A helical minibinder against a DUF3168 protein

The starting design is a 68-residue minibinder that lays two helices against a DUF3168 domain-containing protein from Atopobiaceae.

Target sequence: MNYDVLSELTKYISQKLNVPASTRVPAREPKEFITLTRTGGSATIGWDTANLAVQAWSATDAAAYKLALAVRLLLLECWQELDKVIKVEVQSIYDFPDPDSKKYRYQLDVYVTTRL

Starting binder sequence: GPTEERLAVLFQQRSEAFDELDRIRARVKANKKAGRVEEYEESKREALEQLDIIADIIQQIEAALAQL

Computed backbone of the complex, before any changes:
């Protein structure tokens, strides 16, 4: 059975930060929220690597950046609590504005390696 | 044959390397709980190094499988 890292990380992040987390932008956007989408991945004979786009959304630029940093820290250490997660790499963190949105957004590009 | 014998060794090495990773991760958790900050940071580095060892073993397995 394949480990559903997207679902497990979504739950973990929401519980730890007490901020809504989902795989799609909610129809009614909270003041702050987090989205996780799988953008790709690879597998070997030993582990699986998921590529994730993780976005932190908030009402101000500073709050969105602060949320992104909290998510980054949580992701880098989640392997200590999630047995199937063996490594997380945060490749980048950057301002990802949406010109039509009134919310600010930062994106983390993340590789998550899980044991098979 | 020699390739199959090589693969058996490599699979055993992969199993042992994951067992070692589990031991290192247990030390990380214990060091964090005990407040042993320097040991915690060192054991986290050891875990990353063990992942490199596992990656090398996996690469060798894939290369050997390509020869079958």
């Amino acid at each position: 059975m394949n480990y559903d890292v997207l679902s497990e990380l979504t739950k973990y992040i929401s519980q730890k930060l007490n901020v809504p987390a989902s795989t799609r932008v909610p129809a009614r956007e909270p003041k702050e929220f987090i989205t996780l989408t799988r953008t790709g991945g690879s597998a070997t004979i030993g582990w699986d690597t998921a590529n994730l786009a993780v976005q932190a959304w908030s009402a101000t630029d500073a709050a969105a950046y602060k949320l992104a940093l909290a998510v980054r820290l949580l992701l880098l250490e989640c392997w200590q609590e999630l047995d199937k997660v063996i490594k997380v790499e945060v490749q980048s963190i950057y301002d990802f504005p949406d010109p039509d949105s009134k919310k600010y957004r930062y994106q983390l590009d993340v590789y998550v390696t899980t044991r098979l | 044959g020699p390739t199959e014998e090589r693969l058996a060794v490599l699979f055993q090495q992969r199993s042992e390397a994951f067992d070692e990773l589990d031991r290192i991760r247990a030390r990380v958790k214990a060091n964090k709980k005990a407040g042993r900050v320097e040991e915690y940071e060192e054991s986290k580095r050891e875990a990353l190094e063990q992942l490199d060892i596992i990656a090398d073993i996996i690469q060798q397995i894939e290369a050997a499988l390509a020869q079958l």

At one end of the interface, binder R25, V28, Y40 and K44 gather around the target helix carrying W79 and Q80. In the middle, binder L21 and L51 cover target I86, and at the other end the second helix runs along target T44 to W47. All structures and effects on binding here are judgments from computational modelling, not measurements. Each variant alters the reference, meaning the best design so far, and residues belong to the binder unless labelled as the target's.

The first variant is R25V+K44L. R25 hydrogen-bonds to the backbone of target W79 and V85, K44 forms a salt bridge with target E77, and both lean on target W79. The pair is predicted to be very harmful. No reliable binding arrangement emerges, probably because aliphatic side chains cannot replace either polar link.

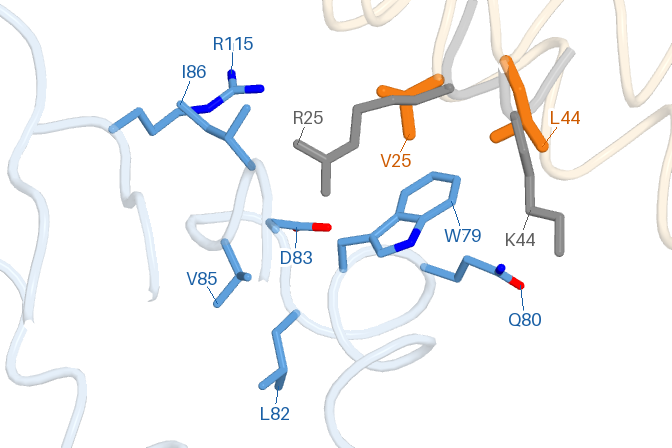
R25V+K44L near target W79, V85 and R115, with old side chains gray, new ones orange and target residues blue. In every panel, a dashed line is a polar contact in that particular model; the text follows the consensus of the predictions, so the two can differ.

R25L+K29T changes the same arginine along with K29, which rests against target Q80. This is expected to hurt badly, and the binder's placement becomes uncertain. Leucine has no side-chain donor to offer the target backbone, which may be the trouble.

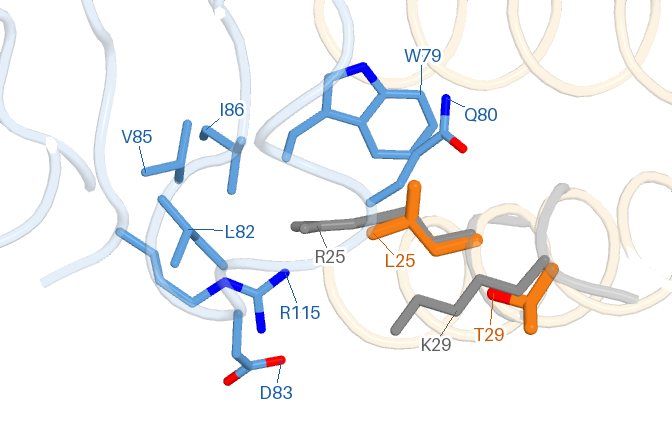
R25L+K29T laid onto the reference pose, beside target W79, Q80 and V85.

In R25L+K32R, the second substitution falls on a lysine that only grazes target E77 and Q80. Severe harm is again predicted, with no dependable pose. Three different partners have now accompanied a hydrophobic residue at 25, pointing to that position as the common cause.

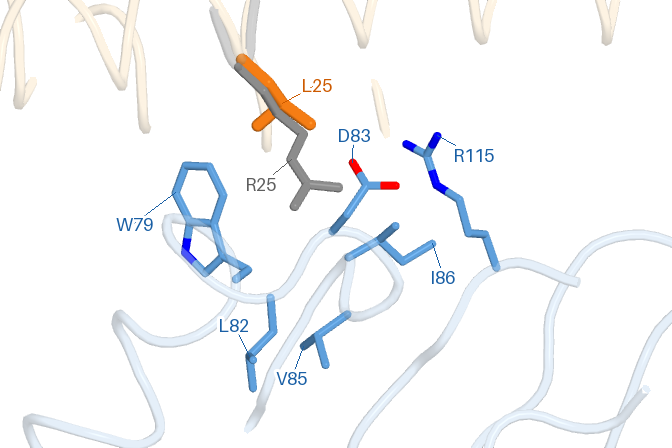
R25L superimposed on the reference pose, near target W79, V85 and R115.

L51W+I58Y replaces the leucine lying on target I86 and K87 and the isoleucine lying on target T44, G46 and W47. It is expected to hurt. The complex is poorly defined, perhaps because one or both rings are too large for their sites.

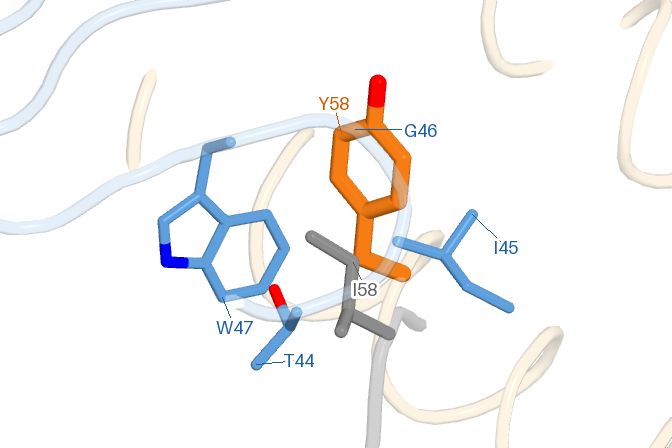
I58Y beside target T44, I45, G46 and W47.

D22N+L48E alters the salt-bridge partner of target R115 and a leucine with no consistent target contact. The change is predicted to be harmful and leaves the docking unsettled. Neutral asparagine gives up the charge pairing, a plausible cost, although the new glutamate could also contribute.

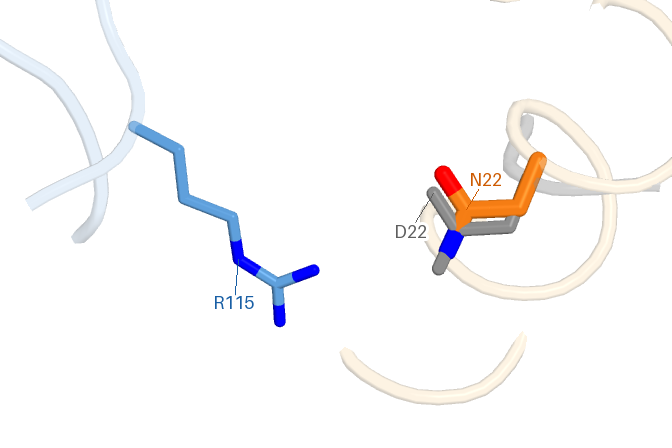
D22N with target R115.

V28 sits against target W79 and Q80, and K29 against that same glutamine. Changing both, V28I+K29R, is expected to hurt. There is no trustworthy structure to explain why, though each substitution adds bulk where room may be limited.

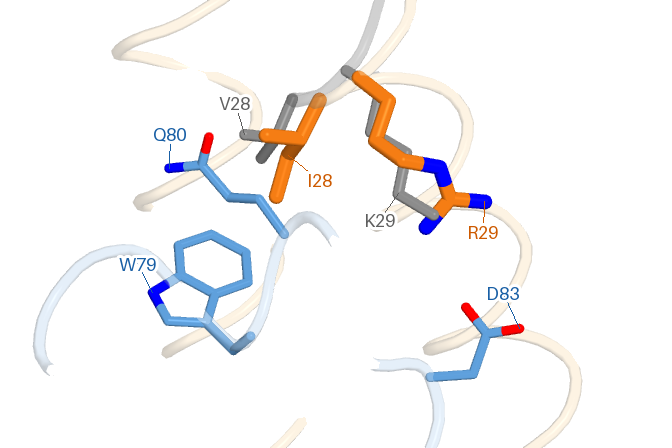
V28I+K29R beside target W79, Q80 and D83.

F11I+Y40R exchanges a phenylalanine that brushes target I45 and a tyrosine that both contacts and hydrogen-bonds to target Q80. It is predicted to be harmful, with no clear binding mode. Flexible arginine may be a poor stand-in for a ring that holds its hydroxyl in place.

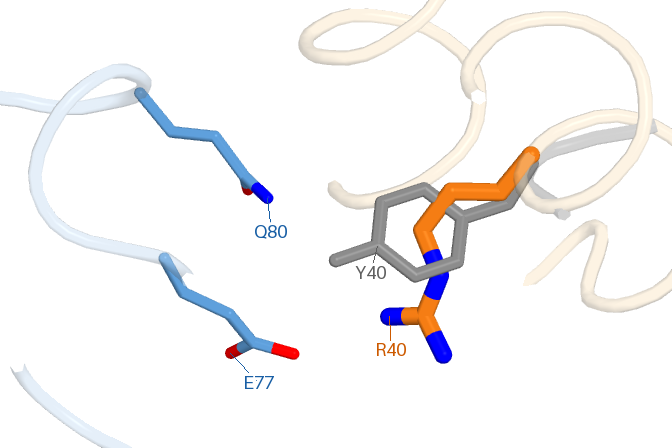
Y40R laid onto the reference pose, near target E77 and Q80.

F18Q+Y40H revisits that tyrosine together with F18, which lightly touches target G46, W47, I86 and R115. Here the predicted harm is large, and the pose is again uncertain. Histidine may not reach target Q80, or glutamine may leave a hydrophobic patch uncovered.

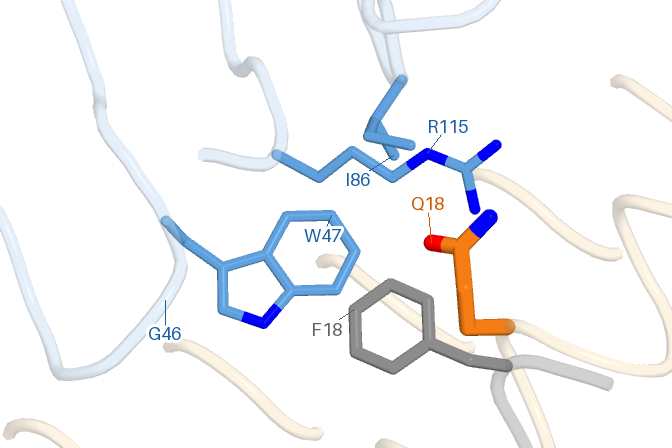
F18Q among target G46, W47, I86 and R115.

I54V+E62K acts on the second helix, where I54 meets target W47 and E62 meets target T44. It is expected to hurt considerably. Without a reliable complex, reduced packing on the tryptophan and the charge reversal both remain possible causes.

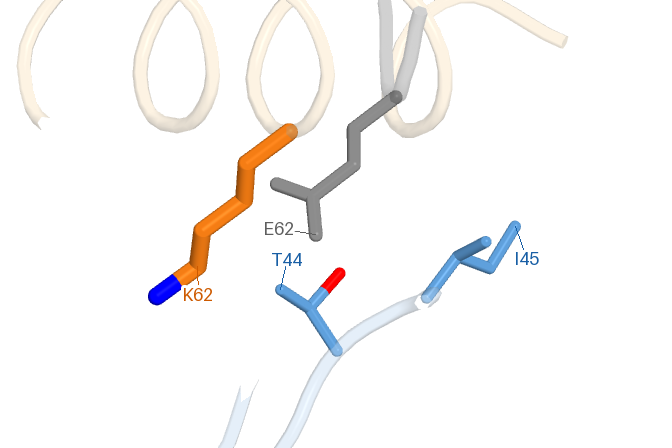
E62K beside target T44 and I45.

R25K+L51F changes the arginine bonded to the target backbone, which also lies near target R115, and the leucine on target I86 and K87. This variant is predicted to be helpful and becomes the reference. K25 hydrogen-bonds to the backbone of target W79, L82, D83 and V85, while F51 keeps the leucine's contacts and adds target W47 and T113. A compact ammonium group probably suits this cluster of carbonyls, and the ring spans more surface, but their contributions cannot be separated.

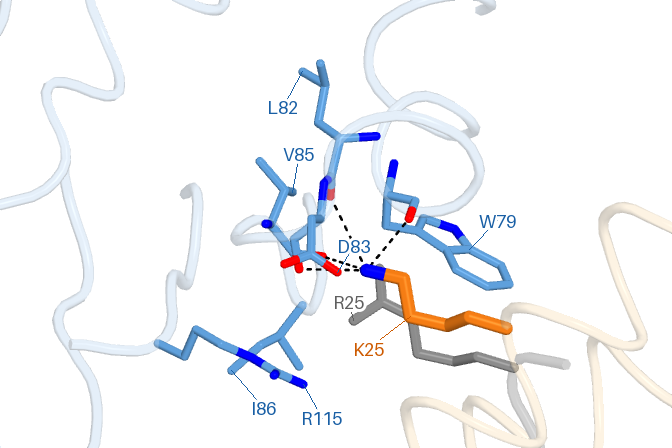
R25K with target W79, L82, D83, V85 and R115.

K25W+K32Y replaces that backbone-bound lysine and the one at the fringe of target E77 and Q80. The result is predicted to be very harmful, with no convincing placement. An indole is unlikely to fit or satisfy the carbonyl cluster, consistent with the earlier uncharged residues at 25.

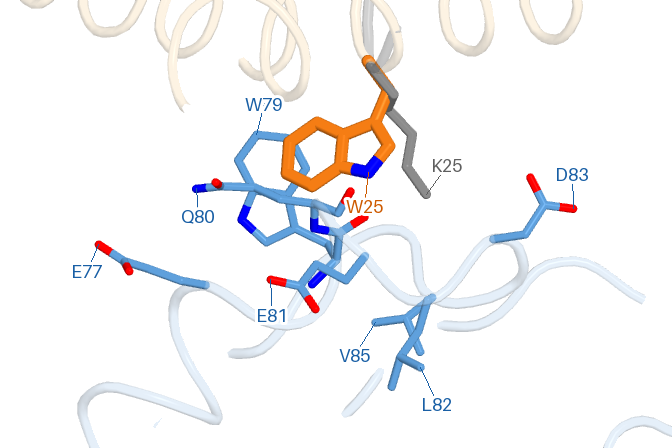
K25W superimposed on the reference pose, among target W79, L82, D83 and V85.

In the reference, R14 only skims target I45 and G46, while V28 still contacts target W79 and Q80. R14N+V28F is expected to hurt badly, and the model cannot place it with confidence. Both enlargements of V28 have come with losses, suggesting a tight space, though neither is tested alone.

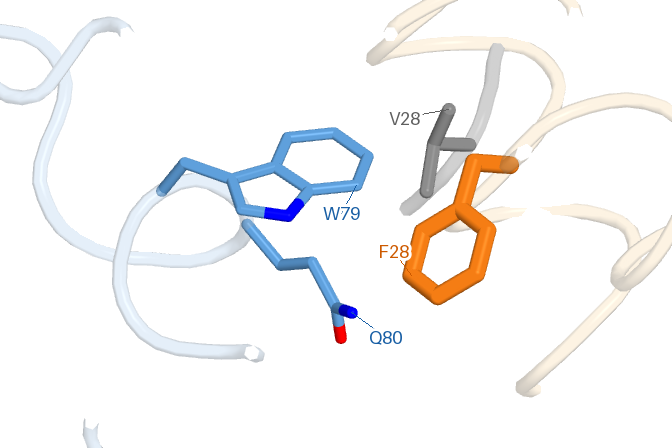
V28F against target W79 and Q80.

R14L+F51Y changes the same peripheral arginine and the ring on target W47, I86, K87 and T113. It is expected to help, and both substitutions are carried forward. L14 makes no persistent target contact, and Y51 lies on target W47, I86 and K87. These contacts do not explain the gain.

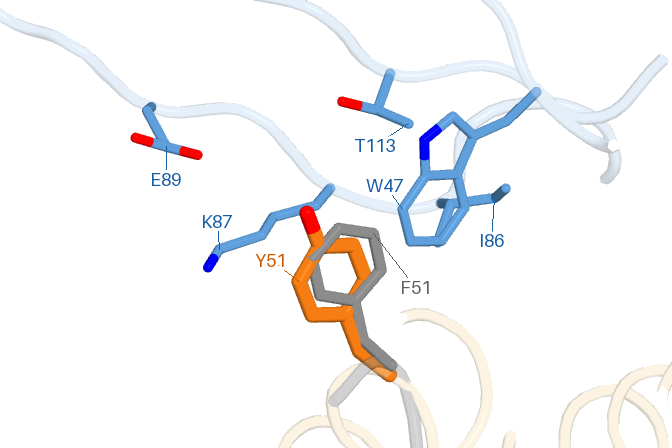
F51Y with target W47, I86, K87, E89 and T113.

L21V+I61Y involves the leucine against target I86 and the isoleucine against target I45. It is predicted to be harmful. Y61 still meets target I45, but V21 loses steady contact, L65 comes away from target I45, and K25 loses its bond to target L82. Valine seems too short, and the tyrosine may displace neighbouring packing.

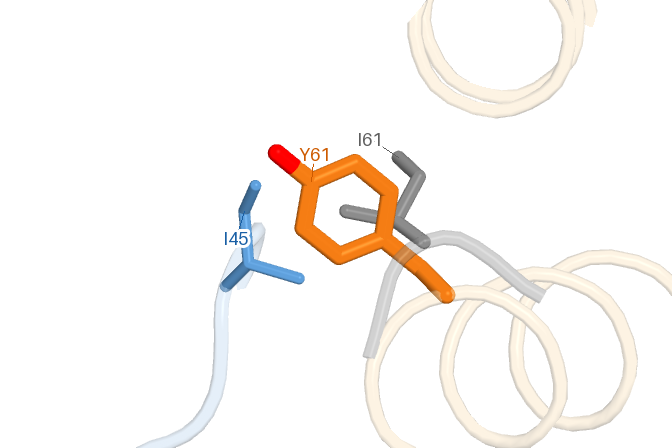
I61Y beside target I45.

L14Y+I58W puts rings in place of L14, which has no regular partner, and I58, which now rests on target W47. This is expected to hurt greatly, and no stable pose is identified. Both aromatic replacements of I58 accompany losses, so crowding there is a reasonable suspicion.

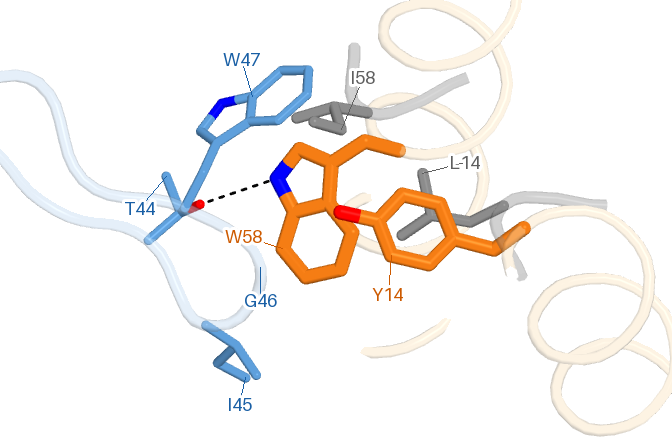
L14Y+I58W near target T44, I45, G46 and W47.

A47Y+I61L changes an alanine touching target W79 and the isoleucine on target I45. It is predicted to be very helpful and becomes the reference. Y47 lies against target W79 and hydrogen-bonds to the backbone of target I86, whereas L61 scarcely reaches target I45. K44 regains its salt bridge with target E77, and L48 meets target K87. K25 gains contact with target Q80 but gives up its bonds to target D83 and V85. The tyrosine, combining packing with a new polar anchor, looks the likelier contributor, although no variant isolates it.

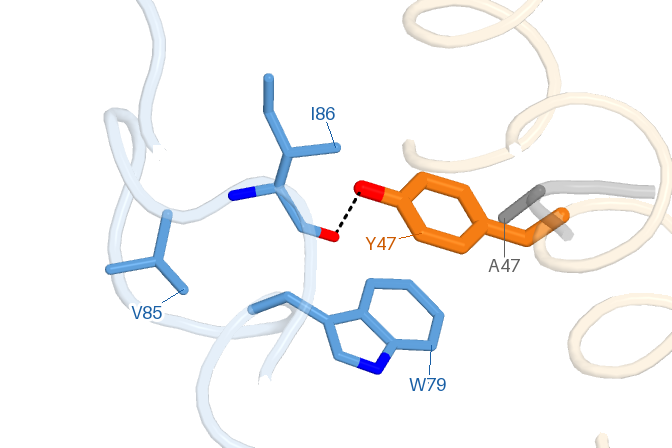
A47Y with target W79, V85 and I86.

The best design is therefore R14L+R25K+A47Y+L51Y+I61L, which has a confidently modelled interface and is predicted to be far better than the start.

Final binder sequence: GPTEERLAVLFQQLSEAFDELDRIKARVKANKKAGRVEEYEESKREYLEQYDIIADIIQQLEAALAQL

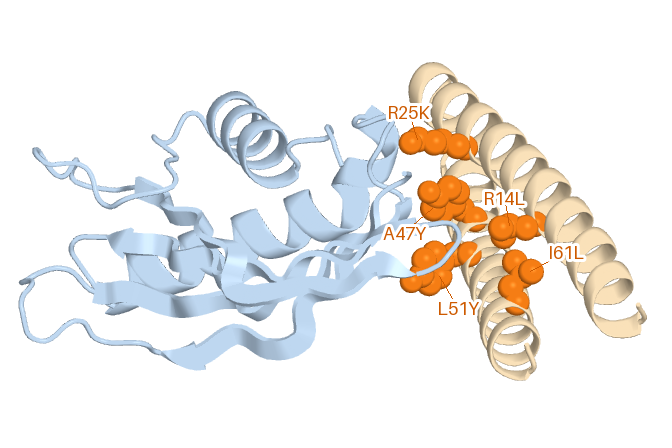
The whole final complex, with the target pale blue, the binder pale orange and side chains that differ from the start as orange spheres.

Because substitutions come in pairs, preferences at single positions are inferences. Around target W79 and Q80, the predictions favor a positively charged donor at binder position 25, lysine in the best design, with a small valine at 28 and hydrogen-bonding tyrosines at 40 and 47. Across target W47, I86 and K87 they favor phenylalanine or tyrosine at 51, supported by F18 and aliphatic I54 and I58. Binder D22 and K44 supply complementary charges for target R115 and E77, while binder F11 and L65 cover target I45. The predictions argue against hydrophobic residues at 25, extra bulk at 28, aromatic rings at 58, shorter side chains at 21 or 54, and giving up D22 or Y40.